# Antibody substitutions against a Roadblock/LAMTOR2 domain

The target is a Roadblock/LAMTOR2 domain-containing protein from Actinomycetota.

Target sequence: MEPKAALDELTELSSQIEAAAILDDEAGVAASTFADSTRAERFADVVRKLLHAAEEVAGRAPARLRAATSGGSVFVVREGGRTIAATTGRSPTVGLVLYDLRTCLRSLEGDVVEEARAAG

Starting antibody Fv, numbered sequentially along each chain: VH: QVQLVQSGAEVKKPGASVKVSCKASGYTFTDYPMNWMRQAPGQGLEWMGWIWPDLRLMTYADKFQGRVTFTLDTSISTAYMELSRLRSDDTAVYYCARGLGEDVNVSEYWGQGTLVTVSS VL: DVVMTQSPLSLPVTLGQPASISCRSSQSLLNNKGKTKLHWYLQKPGQSPQLLIYLASNRASGVPDRFSGSGSGTDFTLKISRVEAEDVGVYYCMQAVEYPDTFGQGTKLEIK

Backbone model:
């Protein structure tokens, strides 16, 4: 599935996701839900800073990362050389957001999707 | 000296949730990461994830299928781990452990453990 | 997940004699910053785990110098030069190069 189509499906199916982007390791923003490229690149810069902070403290950035703020959260999911990140409001259903982001990222590469019970 | 004091043992039914607290003293709470581990009876150790308090940055092990959530109350230097949708195989001793500053993956100081028993 | 394999699983030793515990990983534990993310813990009977060795060879604070760690890549060794009664417990190796962090199955050290 094409990255933009995958993001459109993600935001249609996941009511908690406010904005999202798919990043390549070095190429920048592959797709986003932002209205313009300036906003997309600003969000990508935030995501890169979060990943660098995690790498600095842990030696390697984790595949699943959440940064909580007073207004919401930023979630980052990495798999197979690709990164998806999304914003949510306050009190997200963390397990469901992470599952939806991983499912979206996997839809870019595979024909097989395994359903998993989302946590409450 | 550095001390992590956890909440007392809990007995839960399947489908319930448990929230384990970990009160830190003897150091600046926000300067160090917190890991969470568990140990089922007669088995080895299992890593659940970490939280970095000053950044509010966190990651969870995929095995818990989004059932685990980390929270903080920095005003009382306390970390929390909540595990939802409990199953009998969640019966274990749960540990908080403070990471080694700039290496979050090295658990230097451990809480005393909290036994959570899940039975019908 | 990275699989950590310890041997032996049971280690009876005579007081004052050396002991050696092996830990093998399913992939290299060297991270992209040149650090070997292998750690050793001791869990004494009825106690929480305690850190012994971090980053393959560094002794944690308060750990006696009779404990040493060595190895690189996928093969690691914890040595105790002279076993004392207080060394009884279960020894775990742990990797932190790839998420999730994973532990070996443990080596139970006992006095003969």
């Amino acid at each position: 599935m094409e990255p933009k189509a995958a993001l459109d499906e993600l935001t249609e199916l996941s009511s908690q996701i406010e904005a999202a982007a798919i990043l390549d390791d070095e190429a920048g923003v592959a797709a986003s839900t932002f209205a313009d490229s300036t906003r997309a690149e600003r969000f990508a810069d935030v995501v890169r800073k979060l990943l660098h902070a995690a790498e600095e403290v842990a030696g390697r950035a984790p595949a699943r990362l959440r940064a909580a703020t007073s207004g919401g959260s930023v979630f980052v999911v990495r798999e197979g050389g690709r990164t998806i990140a999304a914003t949510t409001g306050r009190s997200p259903t963390v397990g469901l957001v992470l599952y939806d982001l991983r499912t979206c990222l996997r839809s870019l590469e595979g024909d097989v999707v395994e359903e998993a019970r989302a946590a409450g | 000296q550095v001390q992590l004091v956890q909440s007392g043992a809990e007995v839960k039914k399947p489908g319930a949730s448990v929230k384990v607290s970990c009160k830190a003293s003897g150091y600046t709470f926000t300067d160090y990461p917190m890991n969470w581990m568990r140990q089922a009876p007669g088995q080895g150790l299992e890593w659940m994830g970490w939280i970095w308090p000053d950044l509010r940055l966190m990651t969870y092990a995929d095995k818990f299928q989004g059932r685990v959530t980390f929270t903080l109350d920095t005003s009382i230097s306390t970390a929390y781990m909540e595990l939802s949708r409990l199953r009998s195989d969640d019966t274990a001793v749960y540990y908080c452990a403070r990471g080694l500053g700039e290496d979050v993956n090295v658990s230097e100081y451990w809480g005393q453990g909290t036994l959570v028993t899940v039975s019908s | 997940d990275v699989v950590m394999t310890q041997s032996p699983l049971s280690l009876p030793v005579t007081l004052g004699q050396p002991a050696s515990i092996s830990c093998r990983s399913s992939q290299s534990l060297l991270n992209n910053k040149g650090k070997t993310k292998l750690h050793w813990y001791l869990q004494k009977p009825g106690q929480s785990p305690q850190l012994l060795i971090y980053l393959a060879s560094n002794r944690a604070s308060g750990v006696p110098d009779r404990f040493s760690g060595s190895g690189s890549g996928t093969d690691f060794t914890l040595k105790i030069s002279r076993v004392e009664a207080e060394d009884v417990g279960v020894y775990y190796c742990m990797q932190a190069v790839e998420y999730p962090d994973t532990f070996g199955q443990g080596t139970k050290l006992e006095i003969k």

Every structure and change in binding here comes from computation, not experiment.

## Heavy p.Trp52Asp + p.Asp103Arg

Problem: These substitutions lie in CDR-H2 and CDR-H3. The starting antibody cannot be placed reliably on the target, so its contacts are unknown. Is the pair likely to harm binding?

Solution: No, a large benefit is predicted, and this design becomes the parent sequence. Heavy Asp52 rests against target Val57. Heavy Arg103 forms a salt bridge with target Glu56 and backbone hydrogen bonds with Glu56 and Gly59. Either substitution may help seat the antibody at this helix end.

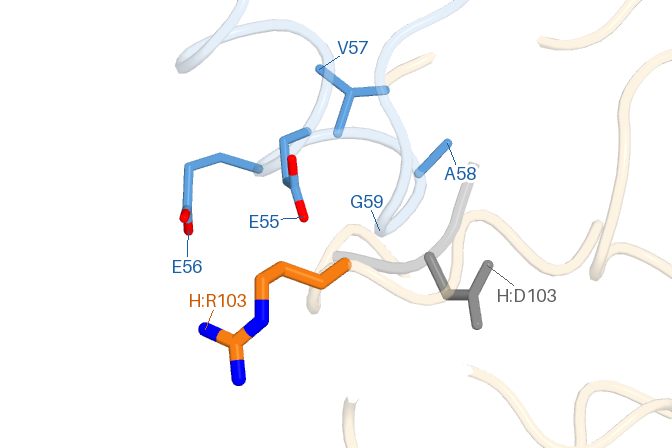
Heavy p.Asp103Arg beside target Glu56 and Gly59, with the old side chain gray, the new one orange and the target blue. Throughout, dashed lines are the polar contacts of just the one model drawn; a bond that most other predictions lack is treated as absent in the text.

## Heavy p.Arg56Leu + p.Val104Gln

Problem: In CDR-H2, heavy Arg56 pairs backbones with target Ala68; in CDR-H3, heavy Val104 grazes target Val57 and Ala58. Is replacing both expected to improve, impair or maintain binding?

Solution: It is predicted to impair binding severely. No reliable complex emerges, so contacts cannot show which substitution is responsible.

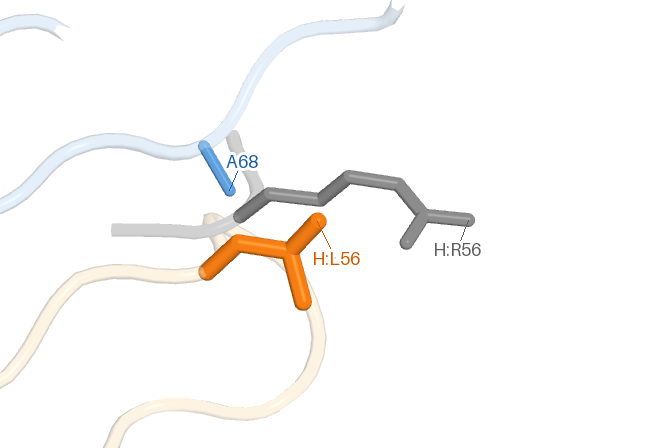
Heavy p.Arg56Leu beside target Ala68.

## Heavy p.Asp54Lys + light p.Ala96Ser

Problem: Heavy Asp54 in CDR-H2 has no consistent target contact, while the backbone of light Ala96 in CDR-L3 hydrogen-bonds to target Arg60. Is this design at least as good as the parent sequence?

Solution: Yes, it is predicted to surpass the parent sequence, and replaces it. Light Ser96 keeps the bond and heavy Lys54 finds no lasting partner, leaving the gain unexplained.

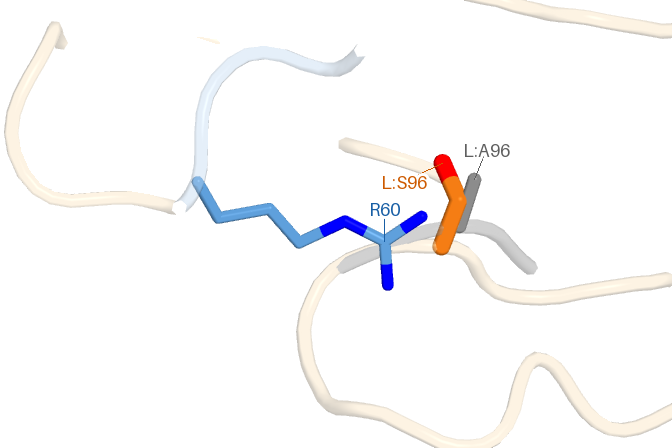
Light p.Ala96Ser beside target Arg60.

## Light p.Tyr99Phe

Problem: Light Tyr99 in CDR-L3 lies along the target loop of Arg60, Ala61 and Pro62, hydrogen-bonding to the Arg60 backbone. Is predicted binding lower or higher with phenylalanine?

Solution: Predicted binding is much lower, with no dependable placement. Phenylalanine lacks only the hydroxyl, suggesting that this group helps anchor the loop.

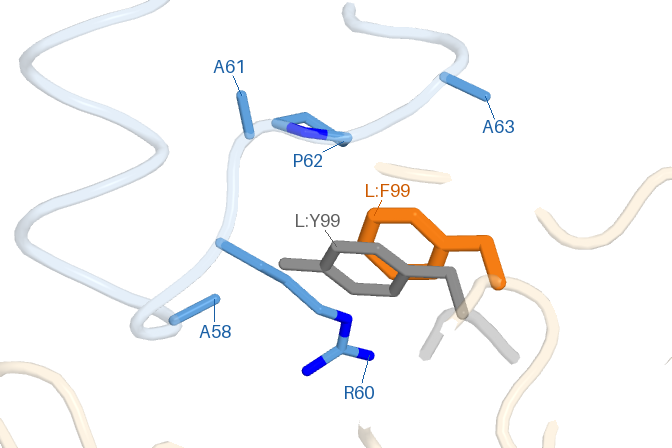
Light p.Tyr99Phe beside target Arg60, Ala61 and Pro62.

## Heavy p.Arg103Ser

Problem: In the current parent sequence, heavy Arg103 forms salt bridges with target Glu55 and Glu56 and a backbone bond with Glu56. Is serine likely to be harmful?

Solution: No, it is likely neutral, and the parent sequence stays. Heavy Ser103 bonds to the backbones of target Glu56 and Gly59, and the light Glu98 backbone gains a bond to target Arg60. The salt bridges therefore seem dispensable.

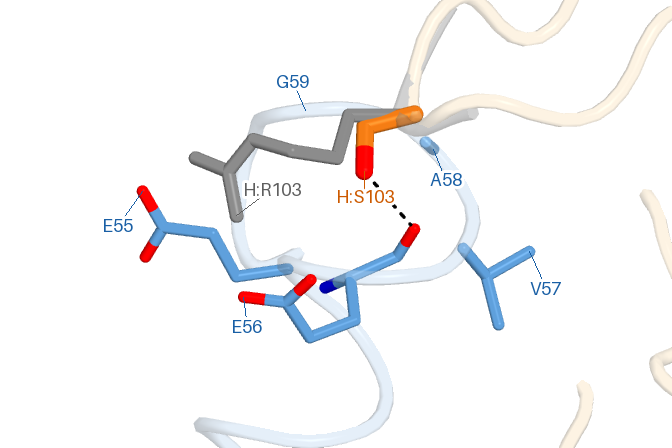
Heavy p.Arg103Ser beside target Glu55, Glu56 and Gly59.

## Heavy p.Asp52Leu

Problem: Heavy Asp52 sits against Val57 on the target helix. Is leucine expected to improve, impair or maintain binding?

Solution: It is predicted to improve binding greatly, giving a new parent sequence. Heavy Leu52 meets the same valine, whose nonpolar surface probably suits a hydrocarbon better than a carboxylate. Heavy Glu102 and Val104 gain backbone bonds to target Glu56 and Val57, respectively, although some packing by heavy Trp50 and Asp62 is lost.

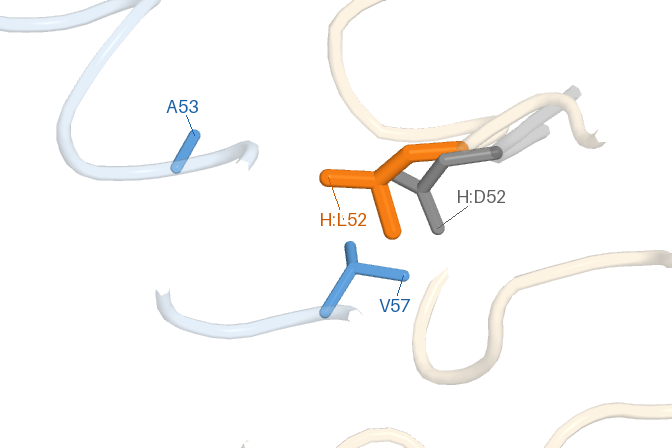
Heavy p.Asp52Leu beside target Ala53 and Val57.

## Light p.Tyr99Phe in the heavy Leu52 background

Problem: Light Tyr99 still lies along the target loop and bonds to its Arg60 backbone. Can phenylalanine now match the parent sequence?

Solution: No, it is predicted to fall far short. Light Phe99 touches target Ala58 and Pro62 without the hydrogen bond, and heavy Glu102 and Arg103 lose their backbone bonds to target Glu56. The hydroxyl may help position CDR-H3 indirectly.

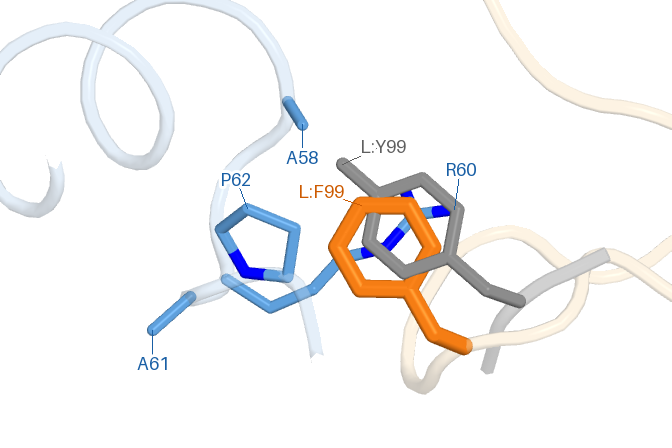
Light p.Tyr99Phe beside target Ala58, Arg60 and Pro62.

## Heavy p.Arg56Val + light p.Tyr99Trp

Problem: Heavy Arg56 pairs with the target strand at Ala68, and light Tyr99 holds the target's Arg60 loop. Is modelled binding lower or higher after both substitutions?

Solution: It is computed to be far lower. Heavy Val56 and light Trp99 retain their predecessors' hydrogen bonds, but the larger ring also reaches target Val57 and Ala58, and heavy Arg103 loses its bond to target Gly59. Ring bulk or the loss of arginine could be responsible.

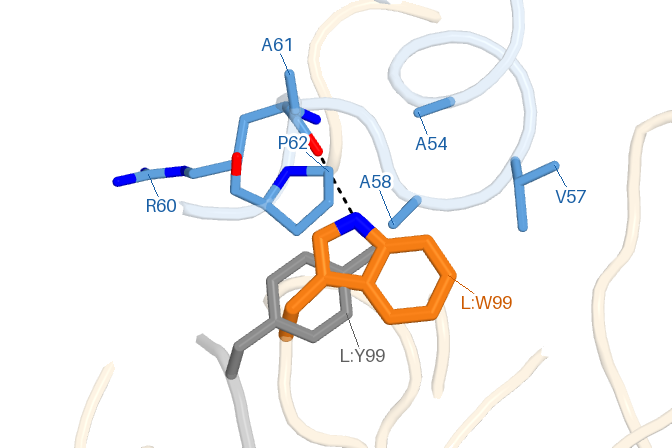
Light p.Tyr99Trp beside target Val57, Ala58, Arg60 and Pro62.

## Heavy p.Leu57His + p.Gly101Ala

Problem: Heavy Leu57 in CDR-H2 nestles among target Leu50, Ala53, Ala54, Leu65 and Ala67. Heavy Gly101 in CDR-H3 brushes target Glu56 and Val57. Is this pair likely to be harmful?

Solution: Yes, it is likely very harmful, and the model finds no convincing complex. Polar histidine may suit the hydrophobic patch poorly, or alanine may crowd CDR-H3.

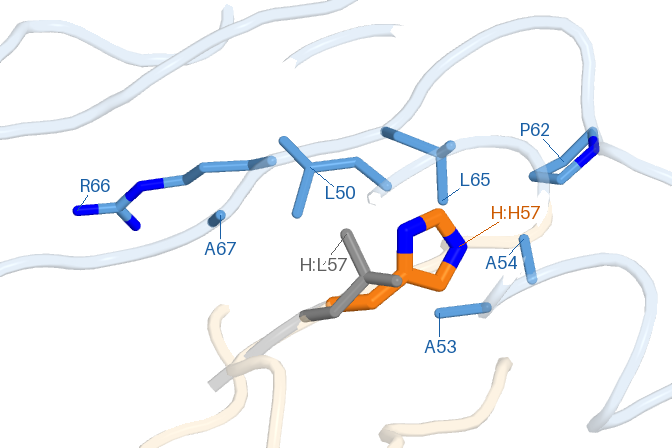
Heavy p.Leu57His, overlaid on the earlier design's pose, beside target Leu50, Ala54 and Leu65.

## Heavy p.Arg103Thr + light p.Lys37Leu

Problem: Heavy Arg103 bonds to target Glu56 and Gly59, and light Lys37 in CDR-L1 hydrogen-bonds to the target Ala58 backbone. Does this design at least equal the parent sequence?

Solution: No, its predicted binding falls short. Heavy Thr103 keeps the backbone bond to target Glu56 but loses the salt bridge and the Gly59 bond, while light Leu37 only skims target Ala58. Since serine is tolerated at heavy 103, losing lysine's bond is a plausible cause, though threonine's branching may contribute.

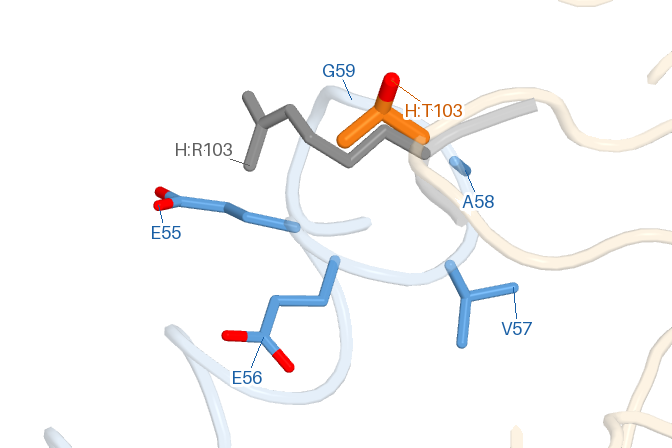
Heavy p.Arg103Thr beside target Glu56 and Gly59.

## Heavy p.Arg103Gly + p.Asn105Gly

Problem: In CDR-H3, heavy Arg103 engages target Glu56 and Gly59, and heavy Asn105 leans on target Ala58. Is computed binding lower or higher without these side chains?

Solution: Neither; predicted binding is essentially the same, and the parent sequence stays. Heavy Gly103 preserves its backbone bonds, while Gly105 takes over from heavy Val104 in bonding to target Val57. This stretch appears to grip mainly through its backbone.

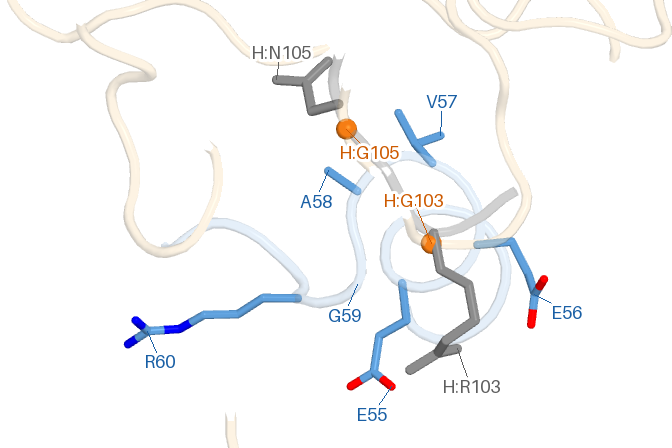
Heavy p.Arg103Gly + p.Asn105Gly beside target Glu56 through Gly59.

## Heavy p.Arg56Tyr + p.Gly101Ser

Problem: Heavy Arg56 pairs with target Ala68, and heavy Gly101 lightly touches target Glu56 and Val57. Are these substitutions likely to harm binding?

Solution: Yes, a large loss is expected. Heavy Tyr56 maintains the pairing, but heavy Ser101 has no stable contact, and heavy Glu102 and Arg103 lose their backbone bonds to target Glu56. A side chain at heavy 101 may distort the loop, though tyrosine's share is unknown.

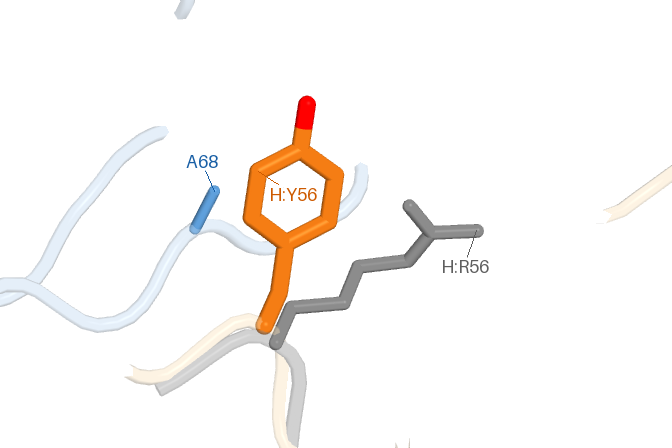
Heavy p.Arg56Tyr beside target Ala68.

## Heavy p.Leu57Asp + p.Val104Leu

Problem: Heavy Leu57 occupies the patch between the target's helix and strand, and heavy Val104 shares a backbone bond with target Val57. Is this pair predicted to improve, impair or maintain binding?

Solution: It is expected to impair binding sharply, and the antibody's placement becomes uncertain. Burying aspartate among nonpolar residues is probably costly, although the larger residue at heavy 104 may also matter.

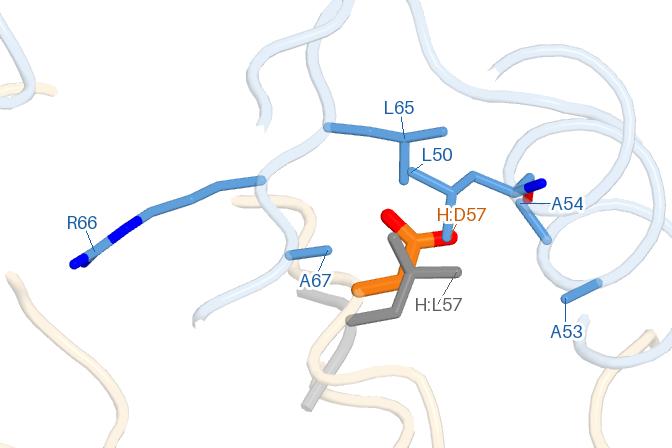
Heavy p.Leu57Asp, overlaid on the earlier design's pose, beside target Leu50, Leu65 and Ala67.

## Heavy p.Asn105Gly

Problem: Heavy Asn105 rests on target Ala58. With heavy Arg103 retained, does glycine here meet the standard of the parent sequence?

Solution: No, it is predicted to miss by a wide margin. Heavy Gly105 bonds to the target Val57 backbone, but heavy Glu102 and Arg103 lose backbone bonds to target Glu56 and Gly59, respectively. The same substitution is tolerated alongside heavy Gly103, perhaps because that glycine lets the loop resettle.

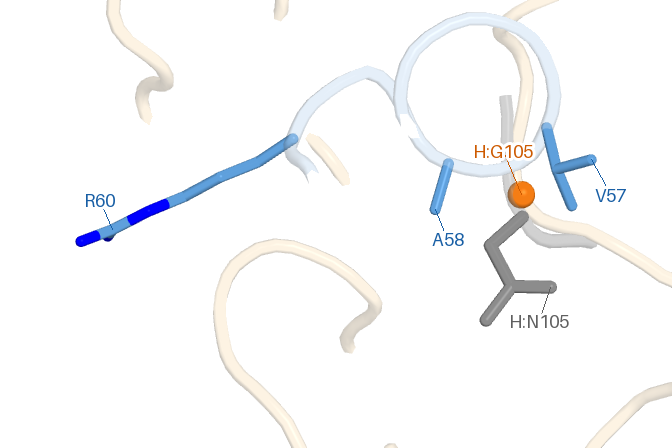
Heavy p.Asn105Gly beside target Val57, Ala58 and Arg60.

## Heavy p.Leu57Glu + p.Met58Trp

Problem: Heavy Leu57 covers the target's hydrophobic patch, and its neighbour Met58 pairs backbones with target Arg66. Is predicted binding lower or higher after replacing both?

Solution: Modelled binding is far lower, with no trustworthy complex. A charge in the patch, a bulky ring beside the strand, or both could explain it.

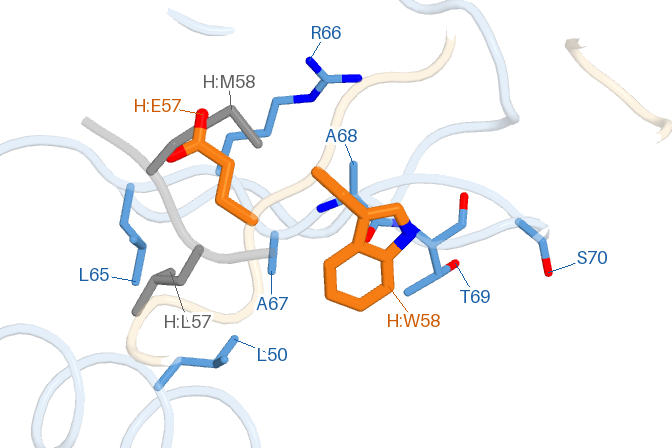
Heavy p.Leu57Glu + p.Met58Trp beside target Leu50, Leu65 and Arg66.

## Light p.Ser96Tyr + p.Tyr99Phe

Problem: Light Ser96 now only grazes target Ala58 and Arg60, while light Tyr99 bonds to that arginine's backbone. Is this pair likely to be harmful?

Solution: Yes, it is likely very harmful. Light Tyr96 meets target Ala58, and light Phe99 meets target Pro62 and Ala63, but the Arg60 bond disappears along with some CDR-H3 backbone bonds. The missing hydroxyl at light 99 is again a probable cause.

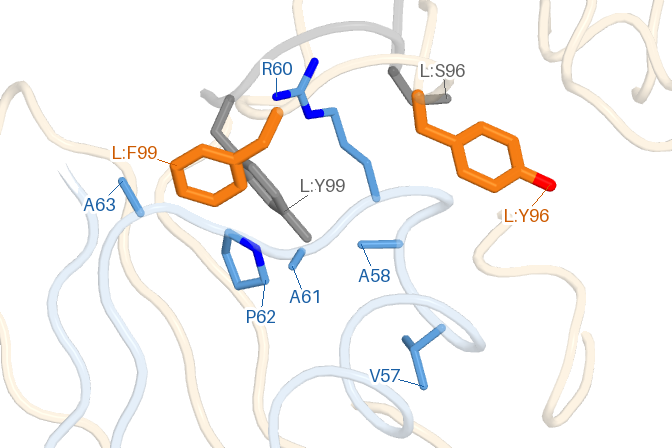
Light p.Ser96Tyr + p.Tyr99Phe beside target Ala58, Arg60 and Pro62.

## What the predictions favor

The best design overall carries heavy p.Trp52Leu + p.Asp54Lys + p.Asp103Arg and light p.Ala96Ser, and is predicted to bind far better than the start.

Final sequence: VH: QVQLVQSGAEVKKPGASVKVSCKASGYTFTDYPMNWMRQAPGQGLEWMGWILPKLRLMTYADKFQGRVTFTLDTSISTAYMELSRLRSDDTAVYYCARGLGERVNVSEYWGQGTLVTVSS VL: DVVMTQSPLSLPVTLGQPASISCRSSQSLLNNKGKTKLHWYLQKPGQSPQLLIYLASNRASGVPDRFSGSGSGTDFTLKISRVEAEDVGVYYCMQSVEYPDTFGQGTKLEIK

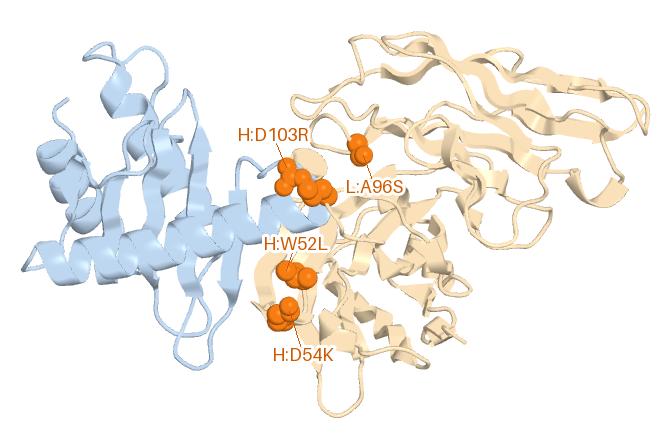
The whole final complex, with the target pale blue, the antibody pale orange and side chains that differ from the start as orange spheres.

The predictions favor nonpolar side chains facing the target helix: leucine at heavy 52 against target Val57, and leucine at heavy 57 between target Leu50 and Leu65. Flanking that second leucine, heavy Arg56 and Met58 pair backbones with the target strand. On the target's Arg60 loop, the predictions favor tyrosine at light 99, which supplies both a ring and a hydrogen bond. Light Lys37 may add a useful donor to the target Ala58 backbone.

In CDR-H3, backbone bonds to target Glu56, Val57 and Gly59 appear to matter more than the charge at heavy 103. The predictions disfavor aspartate at heavy 52 relative to leucine, phenylalanine at light 99, and glycine at heavy 105 on its own. Polar or charged residues at heavy 57, and replacements for heavy Arg56 or Gly101, also look risky, though that evidence comes only from paired substitutions.